A nanobody against a bacterial cytoplasmic protein

Target, a cytoplasmic protein from bacteria: MDKYDLTAAHEAARFNRDVLEKNSKCGCFYCLKIFSPAEIEEWCPEQDEDEEVTAICPYCGIDAILPESADYPLTDEFLGAMQERWF

Starting nanobody, numbered sequentially along the chain: QVQLVESGGGLVQAGGSLRLSCAASGYTFSIEMRGWYRQAPGKERELVAGIYIRYNHTYYADSVKGRFTISRDNAKNTVYLQMNSLKPEDTAVYYCAALAYEYKRKFYWGQGTQVTVSS

This is the structural model for those sequences.
């Protein structure tokens, strides 16, 4: 896990609606489930945005969804490291 | 730290209504989210409804949309779950939760209140 920037990856959990709508896979770093973004039904607004732009996990209800990225692996091990860092 | 106390559970006939309450006490400066979860025997705890405090944004599990309403009373530091059109499938122990942020994000949980819906 030292080779991945967990702080930088955390930023991918915000403002991620556009990216997630184009992905086939995502993961929650609170409940550690990996699933299809098509299952996401609730989105919340962010700071200066009125639009609902950030995913809410349909399983645990937390805004901790990571999309696919070249900067980190979407695996149980990586999600577990993110959970330990942020929860 | 944060303490959460649920009330309002009980036995009700299908089609009926109940209102759950969850009073919070202790340090609450960094509360990001208040919510309701439920657990039926042999099942995982599942989200029922949540509210993100910063934006007053409410959200619901599909199984309860249109039947349940989460709300809050800031003066009493209390959240409510109004449950209408109850079904036997809603039978579970209901837990209120709070997500607080300090240096990490931490869930706090109540002890739970039983809701039983008879047919």
């Amino acid at each position: 896990m030292d080779k991945y920037d967990l702080t930088a990856a955390h930023e991918a959990a915000r403002f991620n609606r556009d990216v997630l709508e184009k992905n086939s896979k995502c993961g929650c770093f609170y409940c550690l489930k990996i699933f299809s973004p098509a299952e996401i039904e609730e989105w919340c607004p962010e700071q200066d945005e009125d639009e609902e732009v950030t995913a809410i996990c349909p399983y645990c209800g937390i805004d901790a969804i990571l999309p696919e990225s070249a900067d980190y692996p979407l695996t149980d091990e990586f999600l577990g490291a993110m959970q330990e860092r942020w929860f | 730290q944060v303490q959460l106390v649920e009330s309002g559970g009980g036995l009700v006939q299908a089609g009926g209504s109940l209102r759950l309450s969850c009073a919070a006490s202790g340090y609450t400066f960094s509360i990001e989210m208040r919510g309701w979860y439920r657990q039926a025997p042999g099942k995982e705890r599942e989200l029922v409804a949540g509210i993100y405090i910063r934006y007053n944004h409410t959200y619901y599990a599909d199984s309860v949309k249109g039947r349940f309403t989460i709300s809050r009373d800031n003066a009493k530091n209390t959240v409510y779950l109004q449950m209408n059109s109850l079904k036997p499938e809603d039978t579970a122990v209901y837990y209120c939760a709070a997500l607080a942020y300090e240096y990490k994000r931490k869930f706090y949980w109540g002890q739970g209140t039983q809701v039983t819906v008879s047919s």

All structures and effects on binding described here were predicted by computation, and none was measured experimentally.

1. The first variant carried tyrosine in place of Arg54, in the binder's CDR2 loop, and serine in place of Arg105, in CDR3. Arg54 had rested against target Gln47, while Arg105 had made a salt bridge to target Asp63, a backbone hydrogen bond to Trp86 and a contact with Phe87. Predicted affinity was far lower than for the starting design, which remained the reference. No reliable binding geometry emerged. Losing the salt bridge may have contributed, although the two mutations could not be judged separately.

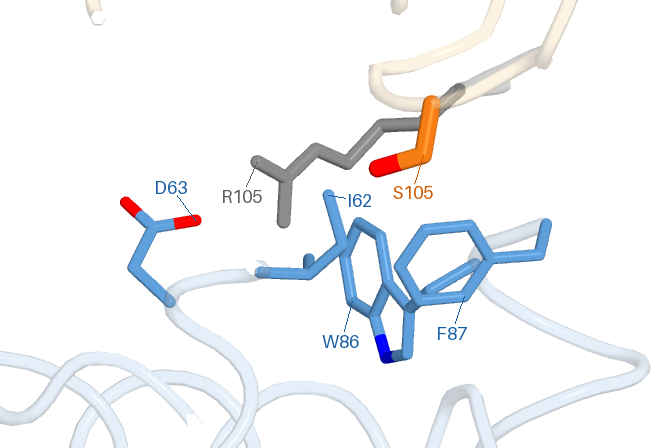
Serine (orange) in place of Arg105 (gray), overlaid on the reference pose, with target Ile62, Asp63, Trp86 and Phe87 in blue. Here and below, any dashes link polar atoms that lie close in one sampled model; only those that persist from model to model count as bonds in the text.

2. Valine was put in place of Tyr52 in CDR2, and tyrosine in place of Lys104 in CDR3. Tyr52 had touched target Ile56 and hydrogen-bonded to Gly61 and Asp63. Lys104 had bonded to the backbone of target Glu84 and lain along Arg85, Trp86 and Phe87. The calculation strongly disfavored the pair and could not place the binder with confidence. A rigid ring may be a poor substitute for lysine's flexible, amine-tipped chain.

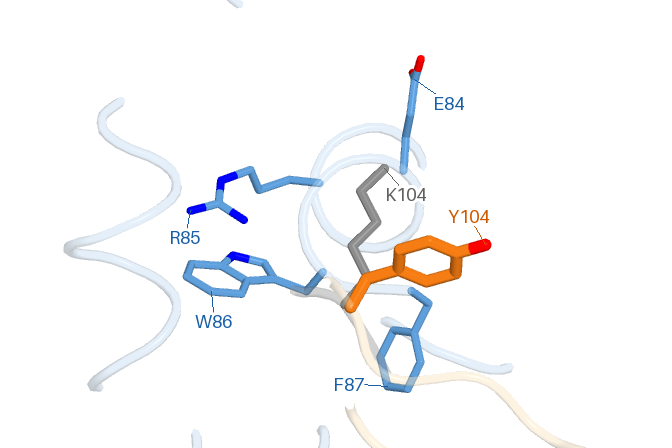
Tyrosine in place of Lys104, overlaid on the reference pose beside target residues Glu84 to Phe87.

3. This variant combined arginine in place of Tyr55, in CDR2, with serine in place of Arg105, the partner of target Asp63. Tyr55 had covered target Pro45, Glu46 and Gln47, hydrogen-bonding to the Gln47 backbone. The mutations were predicted to weaken binding. Arg55 formed salt bridges to target Glu46 and Asp63, but Ser105 kept only the Phe87 contact, and binder Glu44 lost its bridge to target Lys33. The new ion pairs apparently did not repay these losses.

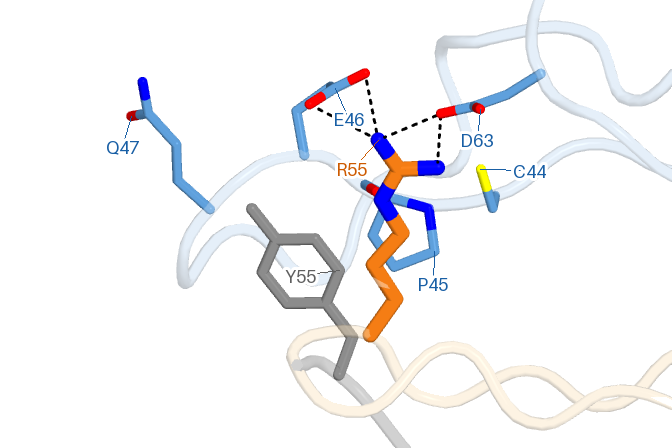
Arginine in place of Tyr55, with target Cys44 to Gln47 and Asp63.

4. The binder next received arginine in place of Tyr52 and glutamate in place of Tyr103. Tyr52 had engaged target Ile56, Gly61 and Asp63, whereas Tyr103, in CDR3, had no lasting contact. Predicted affinity was higher, and the variant became the reference. Arg52 lay against target Cys44 and bridged to both Glu46 and Asp63, while Glu103 found no steady partner. A positive charge between two carboxylates was the likelier source of the gain, though an indirect effect of Glu103 remained possible.

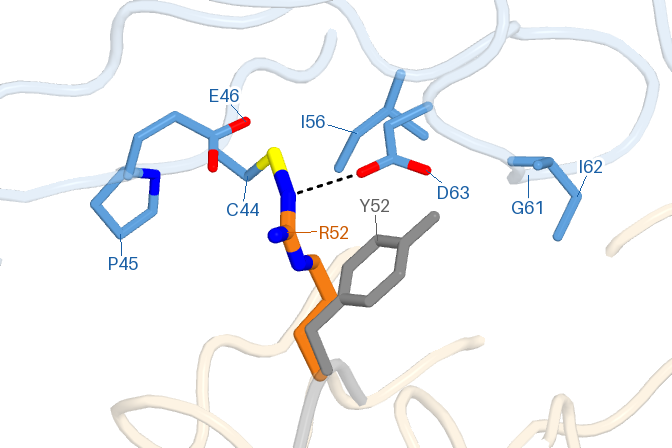
Arginine in place of Tyr52, among target residues including Cys44, Glu46, Ile56 and Asp63.

5. Tryptophan in place of Tyr55 was paired with proline in place of Arg105. In the new reference, Tyr55 touched target Pro45 and Glu49 and bonded to the Gln47 backbone. Arg105 held its earlier partners, close to the like charge of target Arg14. The pair was predicted to destabilize the complex greatly, and no dependable pose was found. Proline lacks both a charge and a backbone NH, so it probably could not reproduce arginine's interactions.

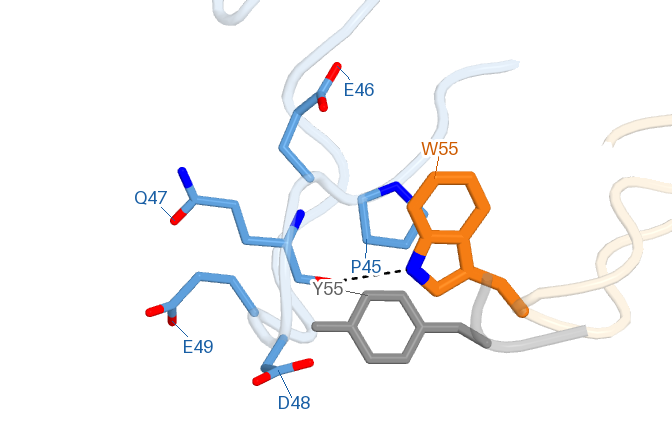
Tryptophan in place of Tyr55, beside the target loop from Pro45 to Glu49.

6. Asparagine was introduced in place of both Arg52 and Tyr55, which had respectively bridged target Glu46 and Asp63 and leaned on target Pro45 and Glu49. Predicted affinity fell far below that of the reference. Asn52 only grazed target Cys44, Asn55 scarcely reached Pro45, and binder Arg54 lost a hydrogen bond to the target's Glu46 backbone. The small polar amides seemed unable to replace either the ion pairs or the packing.

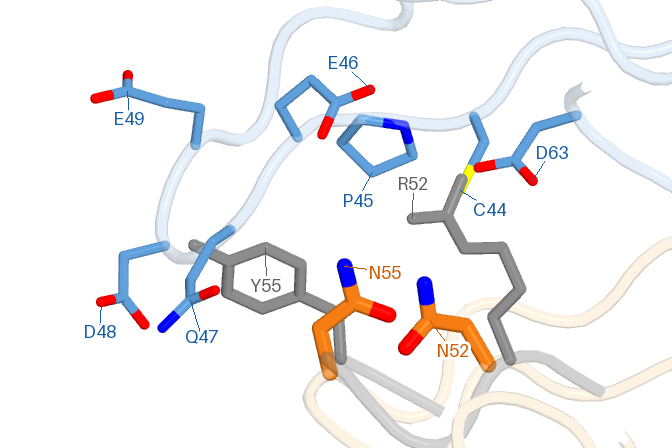
Asparagines in place of Arg52 and Tyr55, with target Cys44 to Glu49 and Asp63.

7. Glycine in place of the binder's Tyr59, in CDR2, accompanied asparagine in place of Lys104. The tyrosine had packed against target Glu42, Ile56 and Gly61, bonding to the Gly61 backbone, and the lysine had followed the target's last four residues. This variant was heavily disfavored by the calculation. Its contacts could not be assigned reliably, but removing a ring and shortening a long chain plausibly stripped packing from two separate patches.

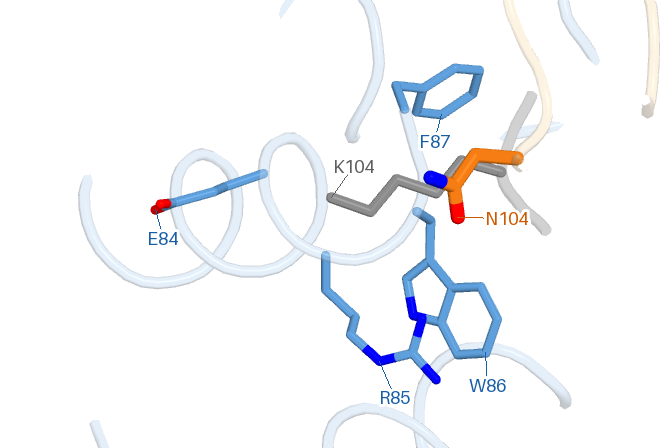
Asparagine in place of Lys104, superimposed on the reference pose near target Glu84 to Phe87.

8. Tryptophan in place of Tyr55 returned, now with isoleucine in place of Arg105. The old residues had contacted the target's Pro45 loop and its Asp63, Trp86 and Phe87, respectively. Binding was predicted to weaken sharply. Trp55 spread across target Pro45 to Asp48, and Ile105 preserved the Trp86 backbone bond and the Phe87 contact. However, position 105 no longer bridged to Asp63, and binder Arg52 lost target Glu46. Broader packing appeared not to compensate for the missing salt bridges.

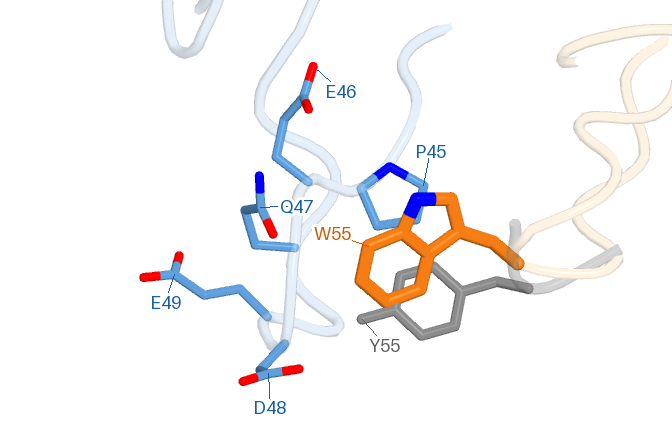
Tryptophan in place of Tyr55, shown with target Pro45 to Glu49.

9. Two CDR2 mutations followed, leucine in place of Arg54 and arginine in place of Tyr59. Arg54 had bonded to the backbone of target Glu46, and Tyr59 had sat against target Glu42, Ile56 and Gly61. Together they were predicted to destabilize the complex severely. No trustworthy arrangement resulted. Although arginine could in principle pair with target Glu42, it may have fitted this site less well than an aromatic ring.

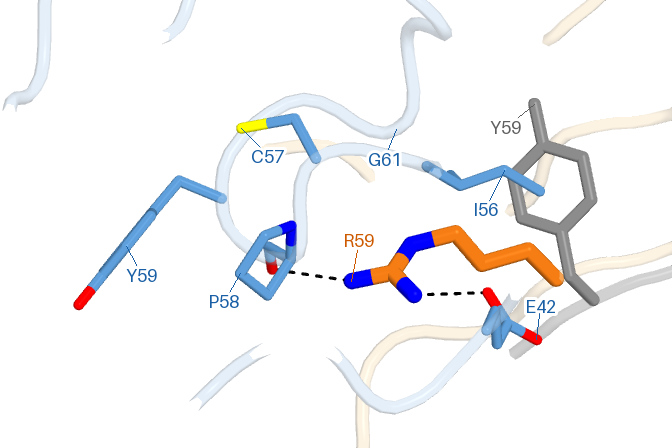
Arginine in place of binder Tyr59, with target Glu42, Ile56, Cys57, Pro58, Tyr59 and Gly61.

10. The next variant had leucine in place of His57, in CDR2, and tyrosine in place of Phe107, in CDR3. His57 had bonded to the backbone of target Trp43 and touched Cys44, Pro45 and Glu52, while Phe107 had met target Tyr30 and Ile62. Predicted affinity was much lower, and the binder's position was uncertain. Leucine's side chain cannot form hydrogen bonds, which offered one explanation, though the added hydroxyl at 107 could also have mattered.

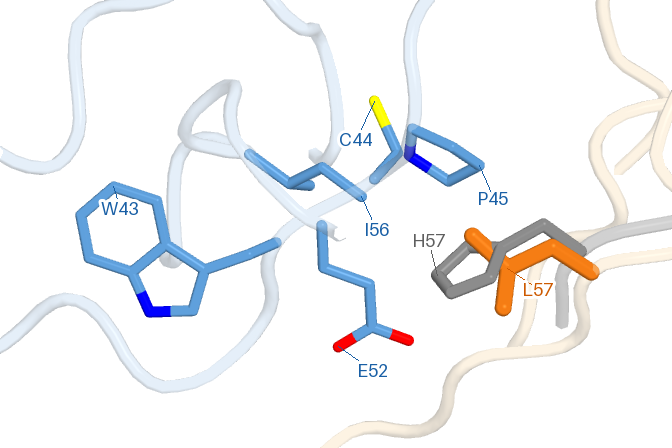
Leucine in place of His57, with target Trp43, Cys44, Pro45, Glu52 and Ile56.

11. Phenylalanine in place of Tyr55 was combined with threonine in place of Phe107. Tyr55 had contacted target Pro45, Glu49 and the Gln47 backbone, and Phe107 had rested on target Tyr30 and Ile62. The calculation favored this variant, making it the reference. Phe55 lay along target Pro45, Gln47, Asp48 and Glu49, and Thr107 hydrogen-bonded to Tyr30. This suggested that the ring at 55 mattered more than its hydroxyl, and that 107 need not be aromatic.

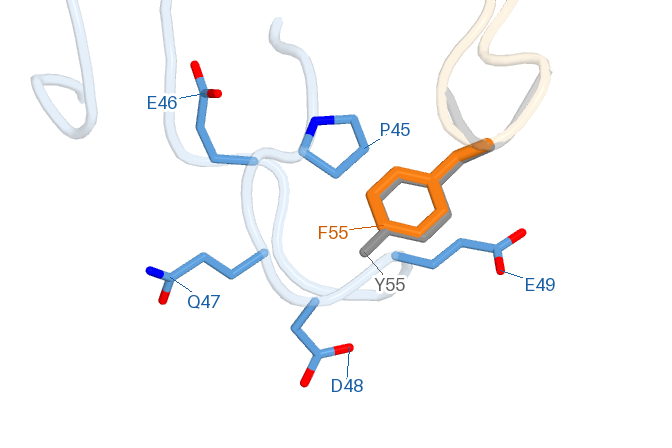
Phenylalanine in place of Tyr55, alongside target Pro45 to Glu49.

12. Asparagine was tried in place of His57, with tyrosine in place of Lys104. Both old residues had combined packing with a hydrogen bond to the target backbone, at Trp43 and Glu84 respectively. The mutations were predicted to weaken binding greatly, and gave no credible pose. Polarity alone may not have replaced histidine's ring, but Tyr104, also present in the second variant, could equally have been responsible.

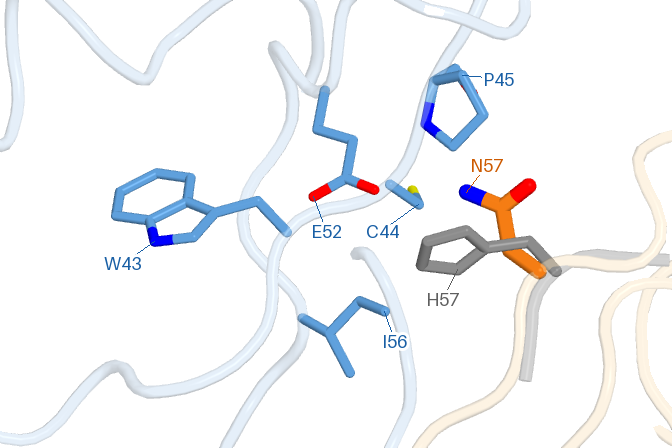
Asparagine in place of His57, overlaid on the reference pose with target Trp43 to Pro45, Glu52 and Ile56.

13. Phenylalanine in place of binder Tyr59 came with glycine in place of Leu99, in CDR3. Tyr59 had bonded to the backbone of target Gly61 while touching Glu42 and Ile56, and Leu99 had contacted target Ile62. The variant was strongly disfavored by the calculation, with no well-defined complex. The missing hydroxyl, the lost leucine packing or a more flexible CDR3 might each have contributed.

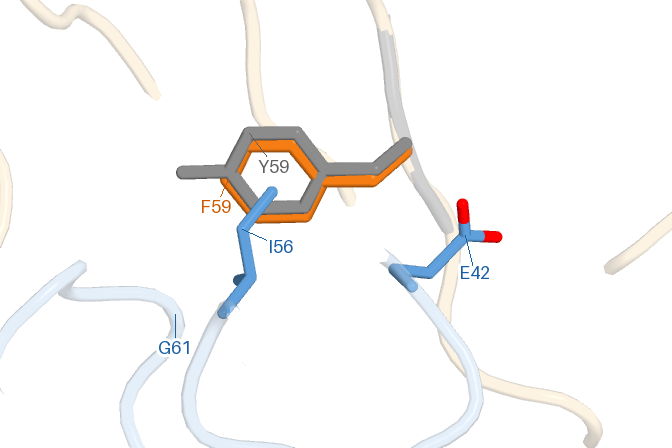
Phenylalanine in place of binder Tyr59, superimposed on the reference pose with target Glu42, Ile56 and Gly61.

14. Tyrosine was restored in place of both Arg52 and Phe55. In this reference Arg52 bridged only to target Asp63, and Phe55 lined the target's Pro45 loop. Predicted affinity dropped steeply. Tyr52 regained target Ile56 and Gly61, but Tyr55 moved to Cys44 and Asp63. Binder His57 lost its bond to target Trp43, and framework Tyr37 its packing on target Cys60. The interface had apparently shifted to a poorer arrangement, though the contacts did not explain why the original residues now behaved differently.

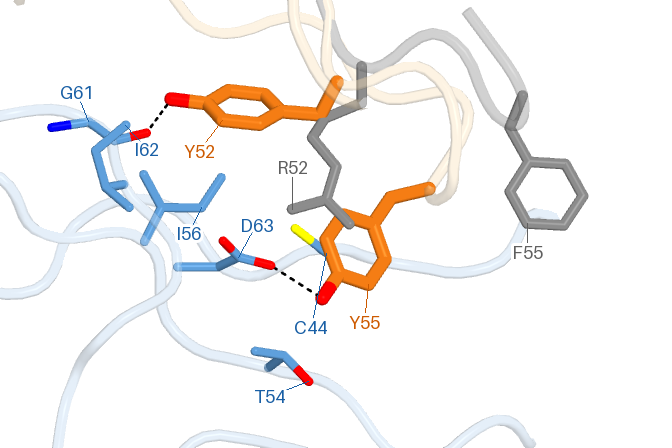
Tyrosines in place of Arg52 and Phe55, with the reference binder overlaid on the new pose near target Cys44, Ile56, Gly61 and Asp63.

15. The binder was given isoleucine in place of Arg52 and methionine in place of Thr107. These residues had supplied a salt bridge to target Asp63 and a hydrogen bond to target Tyr30. The pair was predicted to stabilize the complex and was carried forward as the reference. Ile52 touched target Cys44, Met107 packed against Tyr30 and Ile62, and binder Phe55 gained contact with target Glu46. Binder Glu32 also no longer lay near the like charge of target Asp63. Better packing and less repulsion may together have outweighed the lost polar bonds.

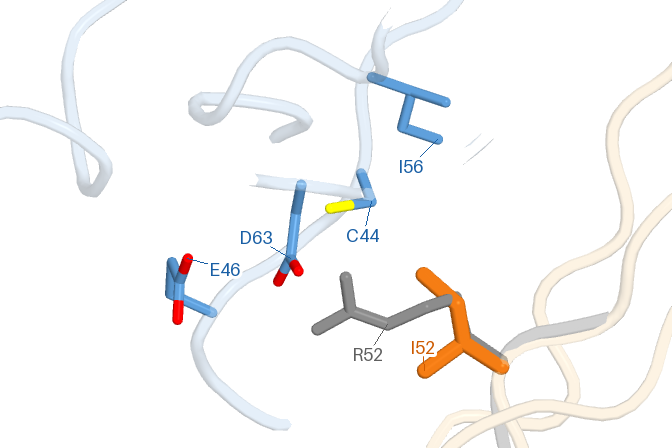
Isoleucine in place of Arg52, with target Cys44, Glu46, Ile56 and Asp63.

16. Isoleucine in place of Arg105 was joined by phenylalanine in place of Met107. Arg105 had engaged target Asp63, Trp86 and Phe87, and Met107 had covered target Tyr30 and Ile62. Predicted affinity was far lower, and no pose could be trusted. Since earlier references had accommodated Phe107, the loss of arginine was the more probable cause.

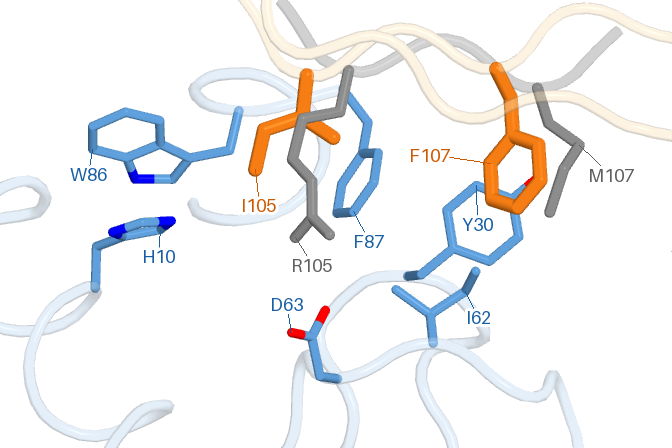
Isoleucine in place of Arg105 and phenylalanine in place of Met107, with target His10, Tyr30, Ile62, Asp63, Trp86 and Phe87.

The best design was variant 15, which differed from the start by Ile52, Phe55, Glu103 and Met107. Its interface was modelled with confidence, and its predicted affinity was far higher than that of the starting nanobody.

Final sequence: QVQLVESGGGLVQAGGSLRLSCAASGYTFSIEMRGWYRQAPGKERELVAGIIIRFNHTYYADSVKGRFTISRDNAKNTVYLQMNSLKPEDTAVYYCAALAYEEKRKMYWGQGTQVTVSS

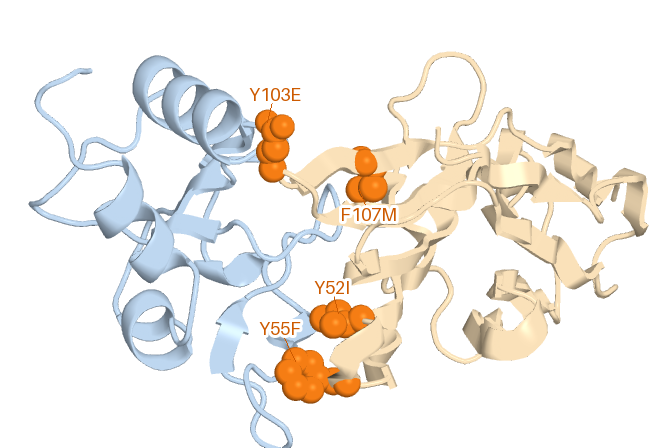
The final complex, with the target pale blue, the binder pale orange and the mutated side chains as orange spheres.

The predictions favored keeping four binder residues: His57 and Tyr59, rings that hydrogen-bonded to the target backbone at Trp43 and Gly61; Lys104, extended along the target's C terminus; and Arg105, paired with target Asp63. Every variant that replaced one of them was disfavored, although each carried a second mutation. Binder Leu99 added packing on target Ile62. From the framework, Tyr37 and Leu47 contacted target Cys60 and Gly61, while Glu44 and Lys65 formed salt bridges to target Lys33 and Glu42.

Around this core, the calculation preferred a nonpolar combination: isoleucine at 52 against target Cys44, phenylalanine at 55 on the target's Pro45 loop, and methionine at 107 against target Tyr30 and Ile62. Arginine at 52 and threonine at 107 also appeared in favored variants. The predictions argued against placing short polar residues at both 52 and 55, and against giving up Arg105 in exchange for charge or bulk elsewhere.